# Fitting a nanobody to an HxlR-type protein

One histidine stands out in this site, met by several binder side chains at once. It belongs to our target, an HTH hxlR-type domain-containing protein, and our binder is a 117-residue nanobody. Every structure and binding effect here is computed rather than measured.

Target sequence: MEKAKGTRSADADGAGAEQHHPAACDGALSKAFSFLGKRWNGVILATLQHGPLGFAELRRAVEGISDSVLSERLSELSAAGLAHREVEPGPPVTVRYRLTPDGTALMPILSELAGWASRHLPDTPTARRGGRG

Starting nanobody: DVQLVESGGGVVQPGGSLRLSCVASGYIKSFFYMGWYRQAPGKEREKVAHIFLNGFELYADSAKGRFTISRDESKNTVYLQMNSLRPEDTAAYYCRAGGLFSGPPYWGQGTLVTVSS

Here is the predicted structure of the unmutated complex.
């Protein structure tokens, strides 16, 4: 997701009016959905509510994720300020992940969205048809 | 419309054991996690143990080594085996079930555990 210019017009002529952001809240919402729609980001965040957790614990709690994908997602969540990697020095060195204050603040928002979806959207067939998110 | 019913609380002496049960009216494999929380008088509710959909168990530091969470899918029940109980374990114990996100969690009514001489 690269919106370095911060300007969007969804389907108008598009490019010339960078300082006119009549859809500034639409841009922010679009950014949120692009980030949260990546497979595993929501599951990892939900799992970290129960943290702090080490990498191996996270991998076991998040069924089906590979090491390389989990590592990539944790890096992205950390860069976004939603998760924090803690290193405890000493023998042995221990690495654990936790939600940051910003990550924690996001969870009630996701909870309300899930509640709304549960009340208003039809049930999605669960993993029984393909097992993919 | 999911109901969680706890049982197994009671009065026990320090060092004793209790086994809590939580029977769910909904299919327990439809939750991302189920678990136990407790609340002592005048304190905030705190996590004790969770069991995730895939069977992974996670414990609060205060419970590690003394408590064991488990699940019996055929009885639609989650258990908390509590050993080596201490007076500070005295609390109301609540069963909780939640979805993938922290949507409105389901809570039981609680079962009281008292550890006293």
């Amino acid at each position: 997701m690269e919106k370095a210019k911060g300007t969007r017009s969804a389907d108008a002529d598009g490019a010339g009016a960078e300082q006119h952001h009549p859809a500034a809240c639409d841009g922010a919402l679009s950014k949120a959905f692009s980030f949260l729609g990546k497979r595993w980001n929501g599951v990892i965040l939900a799992t970290l509510q129960h943290g702090p957790l080490g990498f191996a614990e996270l991998r076991r709690a998040v069924e089906g994720i590979s090491d390389s994908v989990l590592s990539e997602r944790l890096s992205e969540l950390s860069a976004a300020g939603l998760a924090h990697r803690e290193v405890e020095p000493g023998p042995p060195v221990t690495v654990r992940y936790r939600l940051t204050p910003d990550g924690t603040a996001l969870m009630p928002i996701l909870s309300e969205l899930a509640g709304w979806a549960s009340r208003h959207l039809p049930d999605t067939p669960t993993a029984r048809r393909g097992g993919r998110g | 419309d999911v109901q969680l019913v706890e049982s197994g609380g009671g009065v026990v002496q320090p060092g004793g054991s209790l086994r809590l049960s939580c029977v769910a009216s909904g299919y327990i494999k439809s939750f991302f996690y189920m678990g136990w929380y407790r609340q002592a008088p005048g304190k905030e509710r705190e996590k004790v143990a969770h069991i995730f959909l895939n069977g992974f168990e996670l414990y609060a530091d205060s419970a590690k080594g003394r408590f064991t969470i488990s699940r019996d899918e055929s009885k639609n029940t989650v258990y908390l085996q509590m050993n080596s109980l201490r007076p500070e374990d005295t609390a109301a114990y609540y069963c909780r079930a939640g979805g993938l996100f922290s949507g409105p969690p389901y809570w039981g009514q609680g079962t009281l555990v008292t550890v006293s001489s």

Numbering runs sequentially along each chain, without an antibody scheme. That histidine is target His50, initially surrounded by the binder's Tyr33, Lys47, Phe52, Leu58 and its own His50. The binder's CDR2 loop reaches target Glu57 to Glu63, while CDR1 and CDR3 rest on target Val43 and Ala46. Each mutant is compared with the parent, the best design so far.

## CDR2 and the far end of CDR3

Could Phe56Tyr + Leu58Phe cost the binder some of its grip on the target?

Prediction: yes, the grip loosens. In the parent, Phe56 lies against target Glu57, Arg60 and Ala61, and Leu58 against target His50 and Leu53. Both edits add bulk, so crowding is plausible, but the mutant cannot be placed reliably enough to tell.

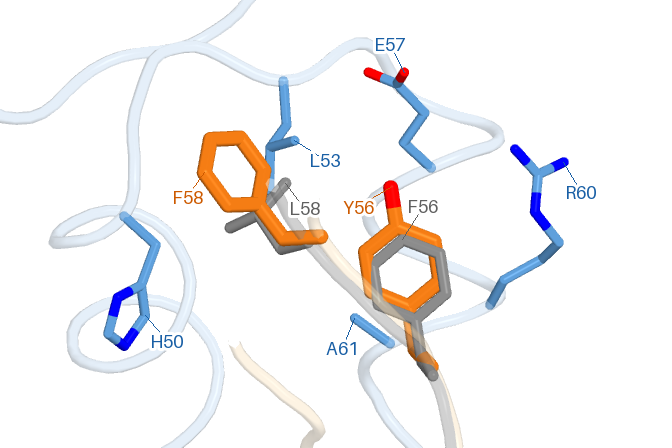
Phe56Tyr + Leu58Phe, with old side chains gray, new ones orange, and target His50, Leu53, Glu57, Arg60 and Ala61 blue. Throughout, dashed lines are the polar contacts of just the one model drawn; the text follows the consensus of the predictions, so the two can differ.

Is Asn54His + Gly103Thr a weaker or stronger partner for the target?

Prediction: apparently neither. Binder position 54 trades a hydrogen bond to the target's Arg60 backbone for one to Glu63. Position 103 loses its backbone bond to target Ser111, while binder Lys64 no longer sits near the like-charged target Arg96. Gains and losses may cancel, and the parent stays.

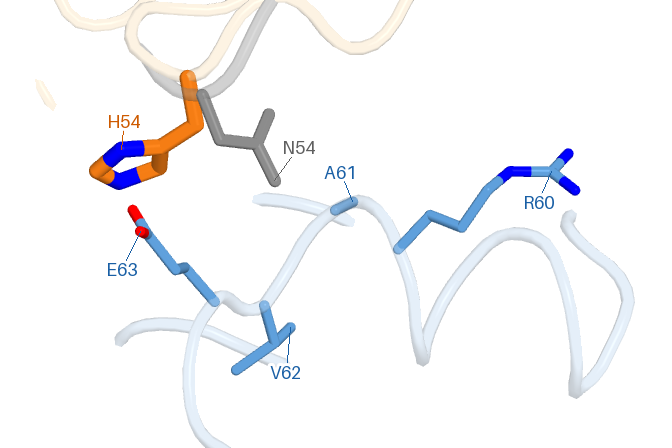
Asn54His beside target Arg60, Ala61 and Glu63.

Should Phe56Leu + Leu58Phe be considered a gain-of-binding mutant?

Prediction: no, it loses binding. It has no dependable pose to inspect. Both losing mutants so far put a rigid ring at binder position 58, where leucine meets target His50 and Leu53, but neither isolates that edit.

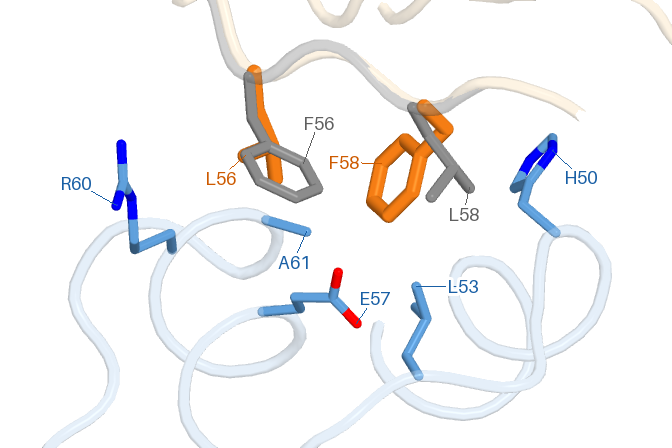
Phe56Leu + Leu58Phe laid onto the parent's pose, near target His50, Leu53, Glu57 and Arg60.

Which binds more strongly, Phe52Tyr + Leu58Ile or the parent?

Prediction: the parent does. Its Phe52 rests on target Thr47 and His50. An added hydroxyl there, or a branch nearer the backbone at binder position 58, might spoil the fit around the histidine, though the mutant's placement is uncertain.

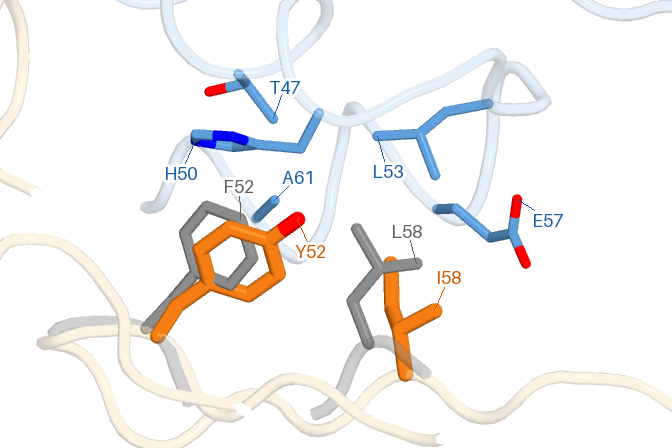
Phe52Tyr + Leu58Ile beside target Thr47, His50 and Leu53.

Is Asn54Gly + Gly103Glu a poorer binder than the parent?

Prediction: no, an equivalent one, and the parent stays. The hydrogen bonds to target Arg60 and Ser111 disappear. Perhaps in compensation, binder Phe56 gains contact with target Leu53, and binder Lys64 again escapes target Arg96. Neither bond seems indispensable here.

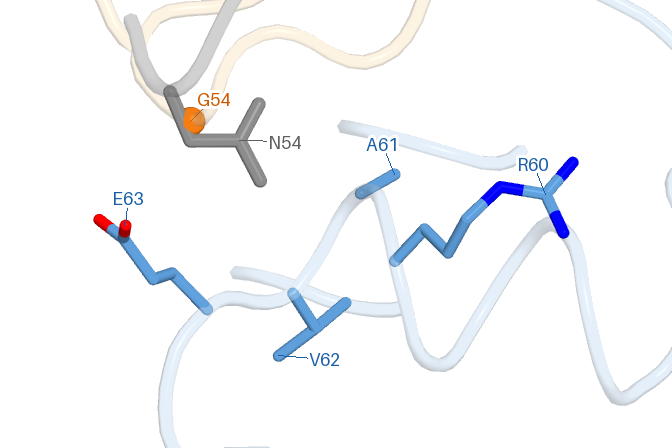
Asn54Gly beside target Arg60, Ala61 and Glu63.

What verdict would you give Gly103Thr + Pro104His?

Prediction: favourable; binding goes up, and this becomes the parent. Thr103 exchanges glycine's backbone bond to target Ser111 for packing against Met107 and Pro108, nonpolar partners suited to its methyl group. Pro104 only grazes target Ser111, His104 finds no lasting partner, and binder Phe32 loses target Ala46. Thr103 does not settle on this patch in the earlier mutant, so removing proline may let the loop rearrange.

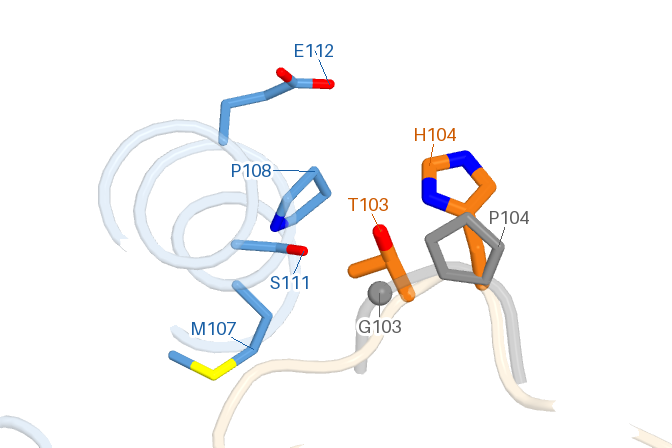
Gly103Thr + Pro104His near target Met107, Pro108 and Ser111, with the old binder laid onto the new pose.

## The aromatic contacts and the Glu63 edge

Could Ser30Asp + Tyr33Arg weaken the binder's hold?

Prediction: yes, the hold loosens greatly, and no trustworthy pose emerges. Ser30 has no regular target contact, whereas Tyr33 leans on target His50. Replacing that ring with a flexible, positive side chain is the likelier cause, though aspartate may contribute.

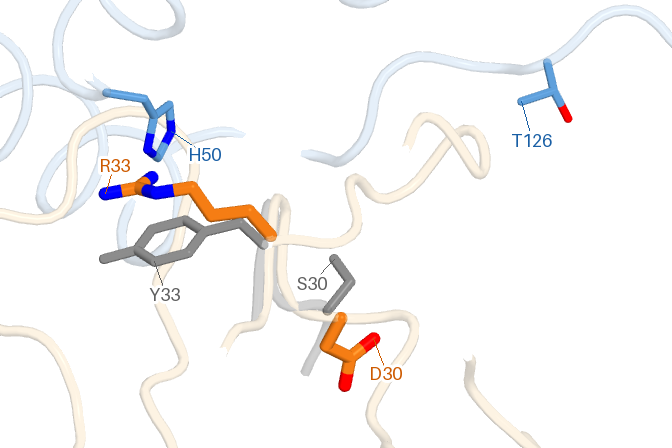
Ser30Asp + Tyr33Arg with target His50 and Thr126.

Does Asn54Ser + Phe101Tyr make a weaker or stronger partner?

Prediction: stronger, it appears, and both edits carry forward. The smaller Ser54 keeps the parent's hydrogen bonds to the target backbone at Arg60 and Ala61, and adds packing on Ala61. Tyr101 retains target Gly42, Ala46, Leu110 and Ser111, exchanging Ala114 for Met107. Binder Phe32 also picks up target Ala46 and Thr47. The fit seems closer, but neither edit can claim it alone.

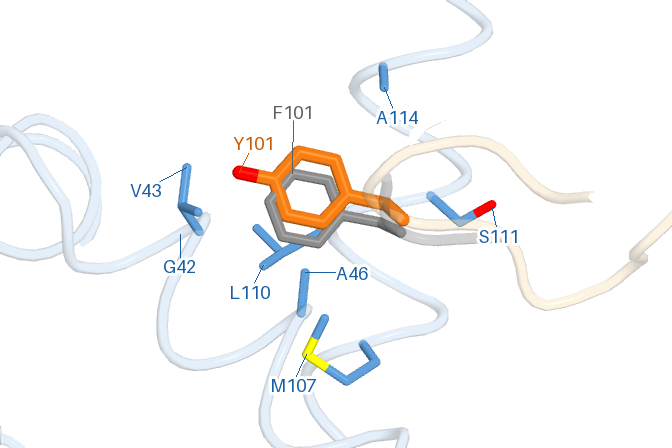
Phe101Tyr among target Gly42, Ala46, Met107, Leu110, Ser111 and Ala114.

Does Lys29Asn + Ser54His count as a gain of binding?

Prediction: no, it loses binding. Binder position 29 has no stable contact either way. His54 bonds to target Glu63 but gives up serine's bonds to the Arg60 and Ala61 backbone. With the earlier histidine mutant level with its asparagine parent, this suggests that serine suits the spot better than either.

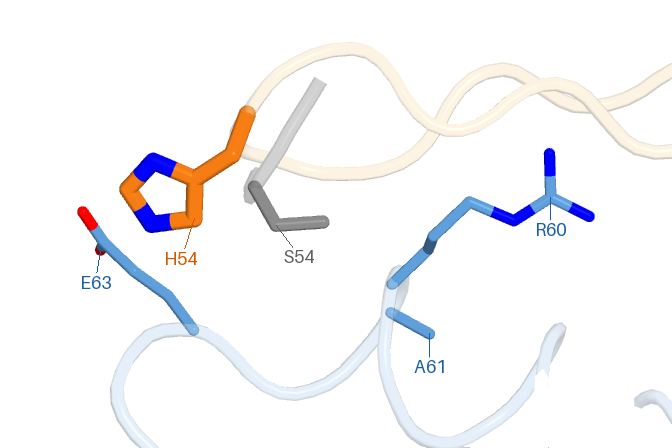
Ser54His beside target Arg60, Ala61 and Glu63.

Rank Phe52Val + Leu100Phe against the parent: which binds more strongly?

Prediction: the parent, by a wide margin. Valine removes the ring covering target Thr47 and His50, while phenylalanine enlarges the side chain facing target Val43 and Ala46. A gap or a clash could result; without a reliable pose, both remain guesses.

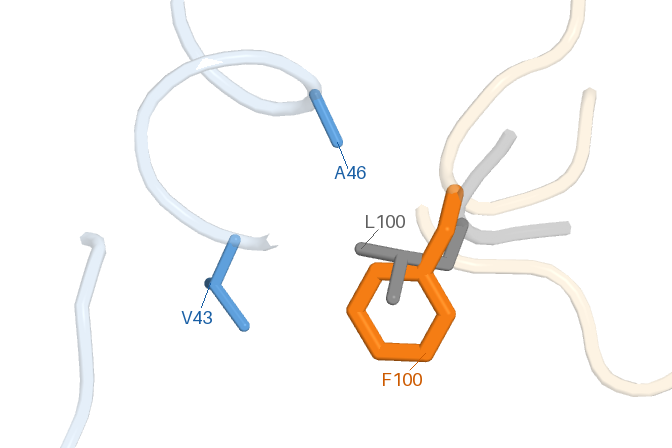
Leu100Phe beside target Val43 and Ala46.

## CDR1 and CDR3 along the target helices

Is Phe32Tyr + Gly98Thr a poorer binder than the parent?

Prediction: no, a better one, and it becomes the parent. Tyr32 leaves target Val43 and Ala46 but stays against Thr47 and hydrogen-bonds to it, as its new hydroxyl allows. Thr98 reaches target His50, which glycine does not. These gains apparently outweigh the losses: binder His50 loses its bond to that histidine, Phe52 its packing there, and Tyr101 cedes target Met107 to Thr103.

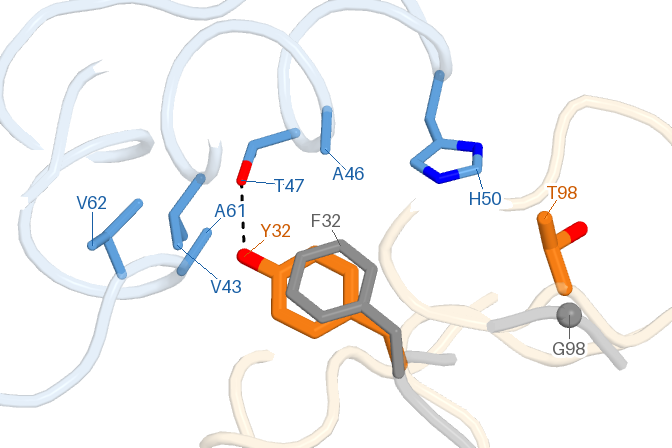
Phe32Tyr + Gly98Thr beside target Val43, Ala46, Thr47 and His50.

How would you judge Tyr101Gly + Thr103Leu?

Prediction: very unfavourable; binding falls sharply. Glycine abandons the ring's contacts with target Gly42, Ala46 and Leu110. Leu103 moves to target Gln49, Leu110 and Ser111, and the whole pose shifts. Binder Tyr37 and Arg96 form new hydrogen bonds, but Lys47 and Thr98 let go of target His50. The new bonds seem a poor substitute for a ring spanning two helices.

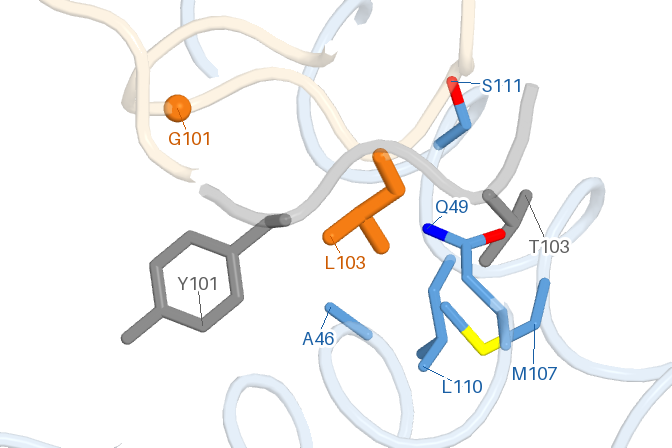
Tyr101Gly + Thr103Leu near target Ala46, Gln49, Leu110 and Ser111, with the old binder laid onto the new pose.

Could Tyr32Met + Thr98Asn cost the binder some grip?

Prediction: yes, a great deal. Met32 loses both the hydrogen bond and the packing at target Thr47, whereas Asn98 still touches target His50. That points toward the missing tyrosine, without clearing asparagine.

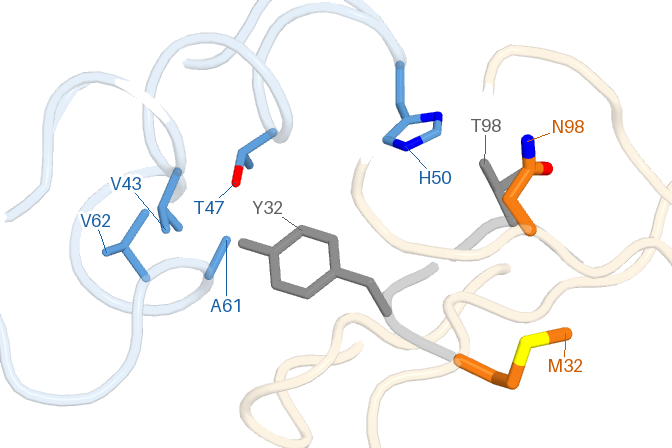
Tyr32Met + Thr98Asn beside target Thr47, His50 and Ala61.

## CDR2 and the target's glutamates

Is Ser54Asp + Tyr101Phe a weaker or stronger partner?

Prediction: much weaker, it appears, with no credible pose. Earlier parents accommodate Phe101, so suspicion falls on Asp54. Its negative charge would sit near target Glu63, and unlike serine, its side chain cannot donate a hydrogen bond to the target backbone.

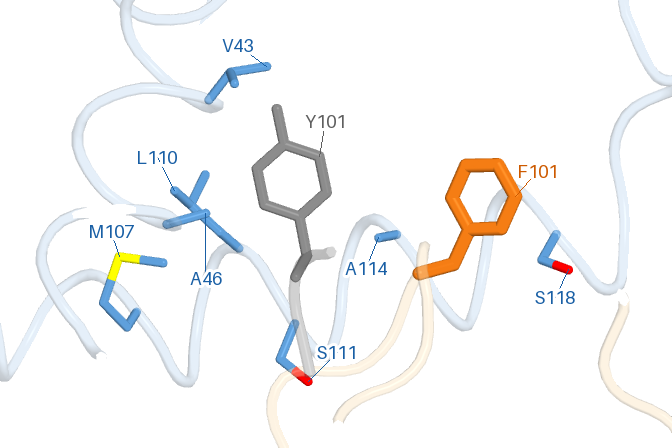
Tyr101Phe laid onto the parent's pose, near target Ala46, Leu110, Ser111 and Ala114.

Should Tyr33Val + Leu58Lys be called a gain-of-binding mutant?

Prediction: no, the effect is neutral, and the parent stays. Val33 still meets target His50, and binder Phe52 regains it. Where Leu58 now only brushes the target, Lys58 lies along Leu53 and forms a salt bridge with Glu57. The cost of stripping water from those charges may offset their attraction.

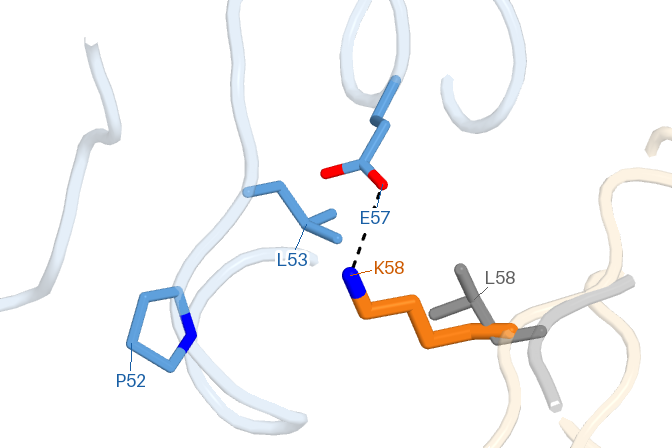
Leu58Lys beside target Pro52, Leu53 and Glu57.

Set Phe56Leu + Gly99Tyr against the parent: which binds more strongly?

Prediction: the mutant appears stronger, and both edits are kept. Leu56 covers the same target Glu57, Arg60 and Ala61 as phenylalanine, and position 99 makes no persistent contact before or after. Binder Phe52 recovers target His50, while Ser54 loses its bond to target Ala61 and Tyr101 its contact with target Leu110. These contacts do not explain the gain. Leu56 being acceptable here does add to the suspicion of Phe58 in their earlier pairing.

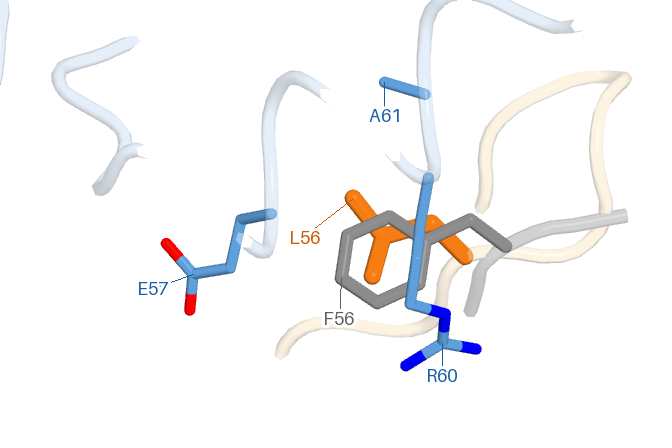
Phe56Leu beside target Glu57, Arg60 and Ala61.

## The whole interface

This last mutant is the best design overall, predicted to bind far better than the start, with a confidently modelled interface. It carries Phe32Tyr + Asn54Ser + Phe56Leu + Gly98Thr + Gly99Tyr + Phe101Tyr + Gly103Thr + Pro104His.

Final nanobody: DVQLVESGGGVVQPGGSLRLSCVASGYIKSFYYMGWYRQAPGKEREKVAHIFLSGLELYADSAKGRFTISRDESKNTVYLQMNSLRPEDTAAYYCRATYLYSTHPYWGQGTLVTVSS

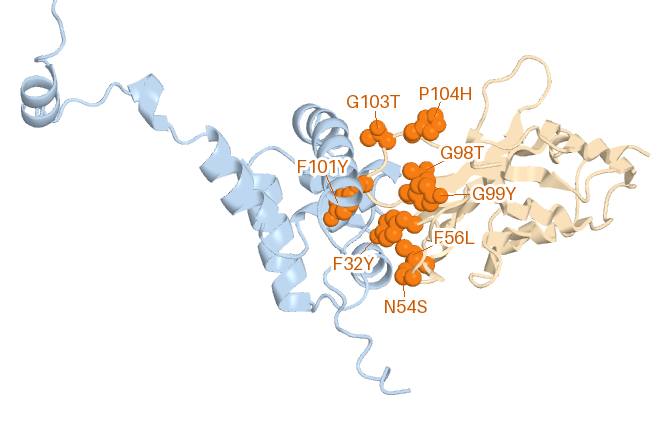
The final complex, with the target pale blue, the binder pale orange and side chains that differ from the start as orange spheres.

So what does this target want? Because the edits come in pairs, each preference is an inference. The predictions favour aromatic binder residues against the helices: Tyr32 bonding to target Thr47 and the Ala61 backbone, Phe52 on target Thr47 and His50, and Tyr101 spanning target Gly42, Val43, Ala46 and Ala114. They favour keeping target His50 enclosed by binder Tyr33, Lys47 and Thr98, although valine at 33 is tolerated alongside Lys58.

Elsewhere they favour modest side chains: a small hydrogen-bond donor such as serine at binder position 54, leucines at 56, 58 and 100, and Thr103, paired with His104, against target Met107 and Pro108. They argue against stripping the rings from binder positions 32, 52 and 101, and against arginine at 33, aspartate at 54 or phenylalanine at 58.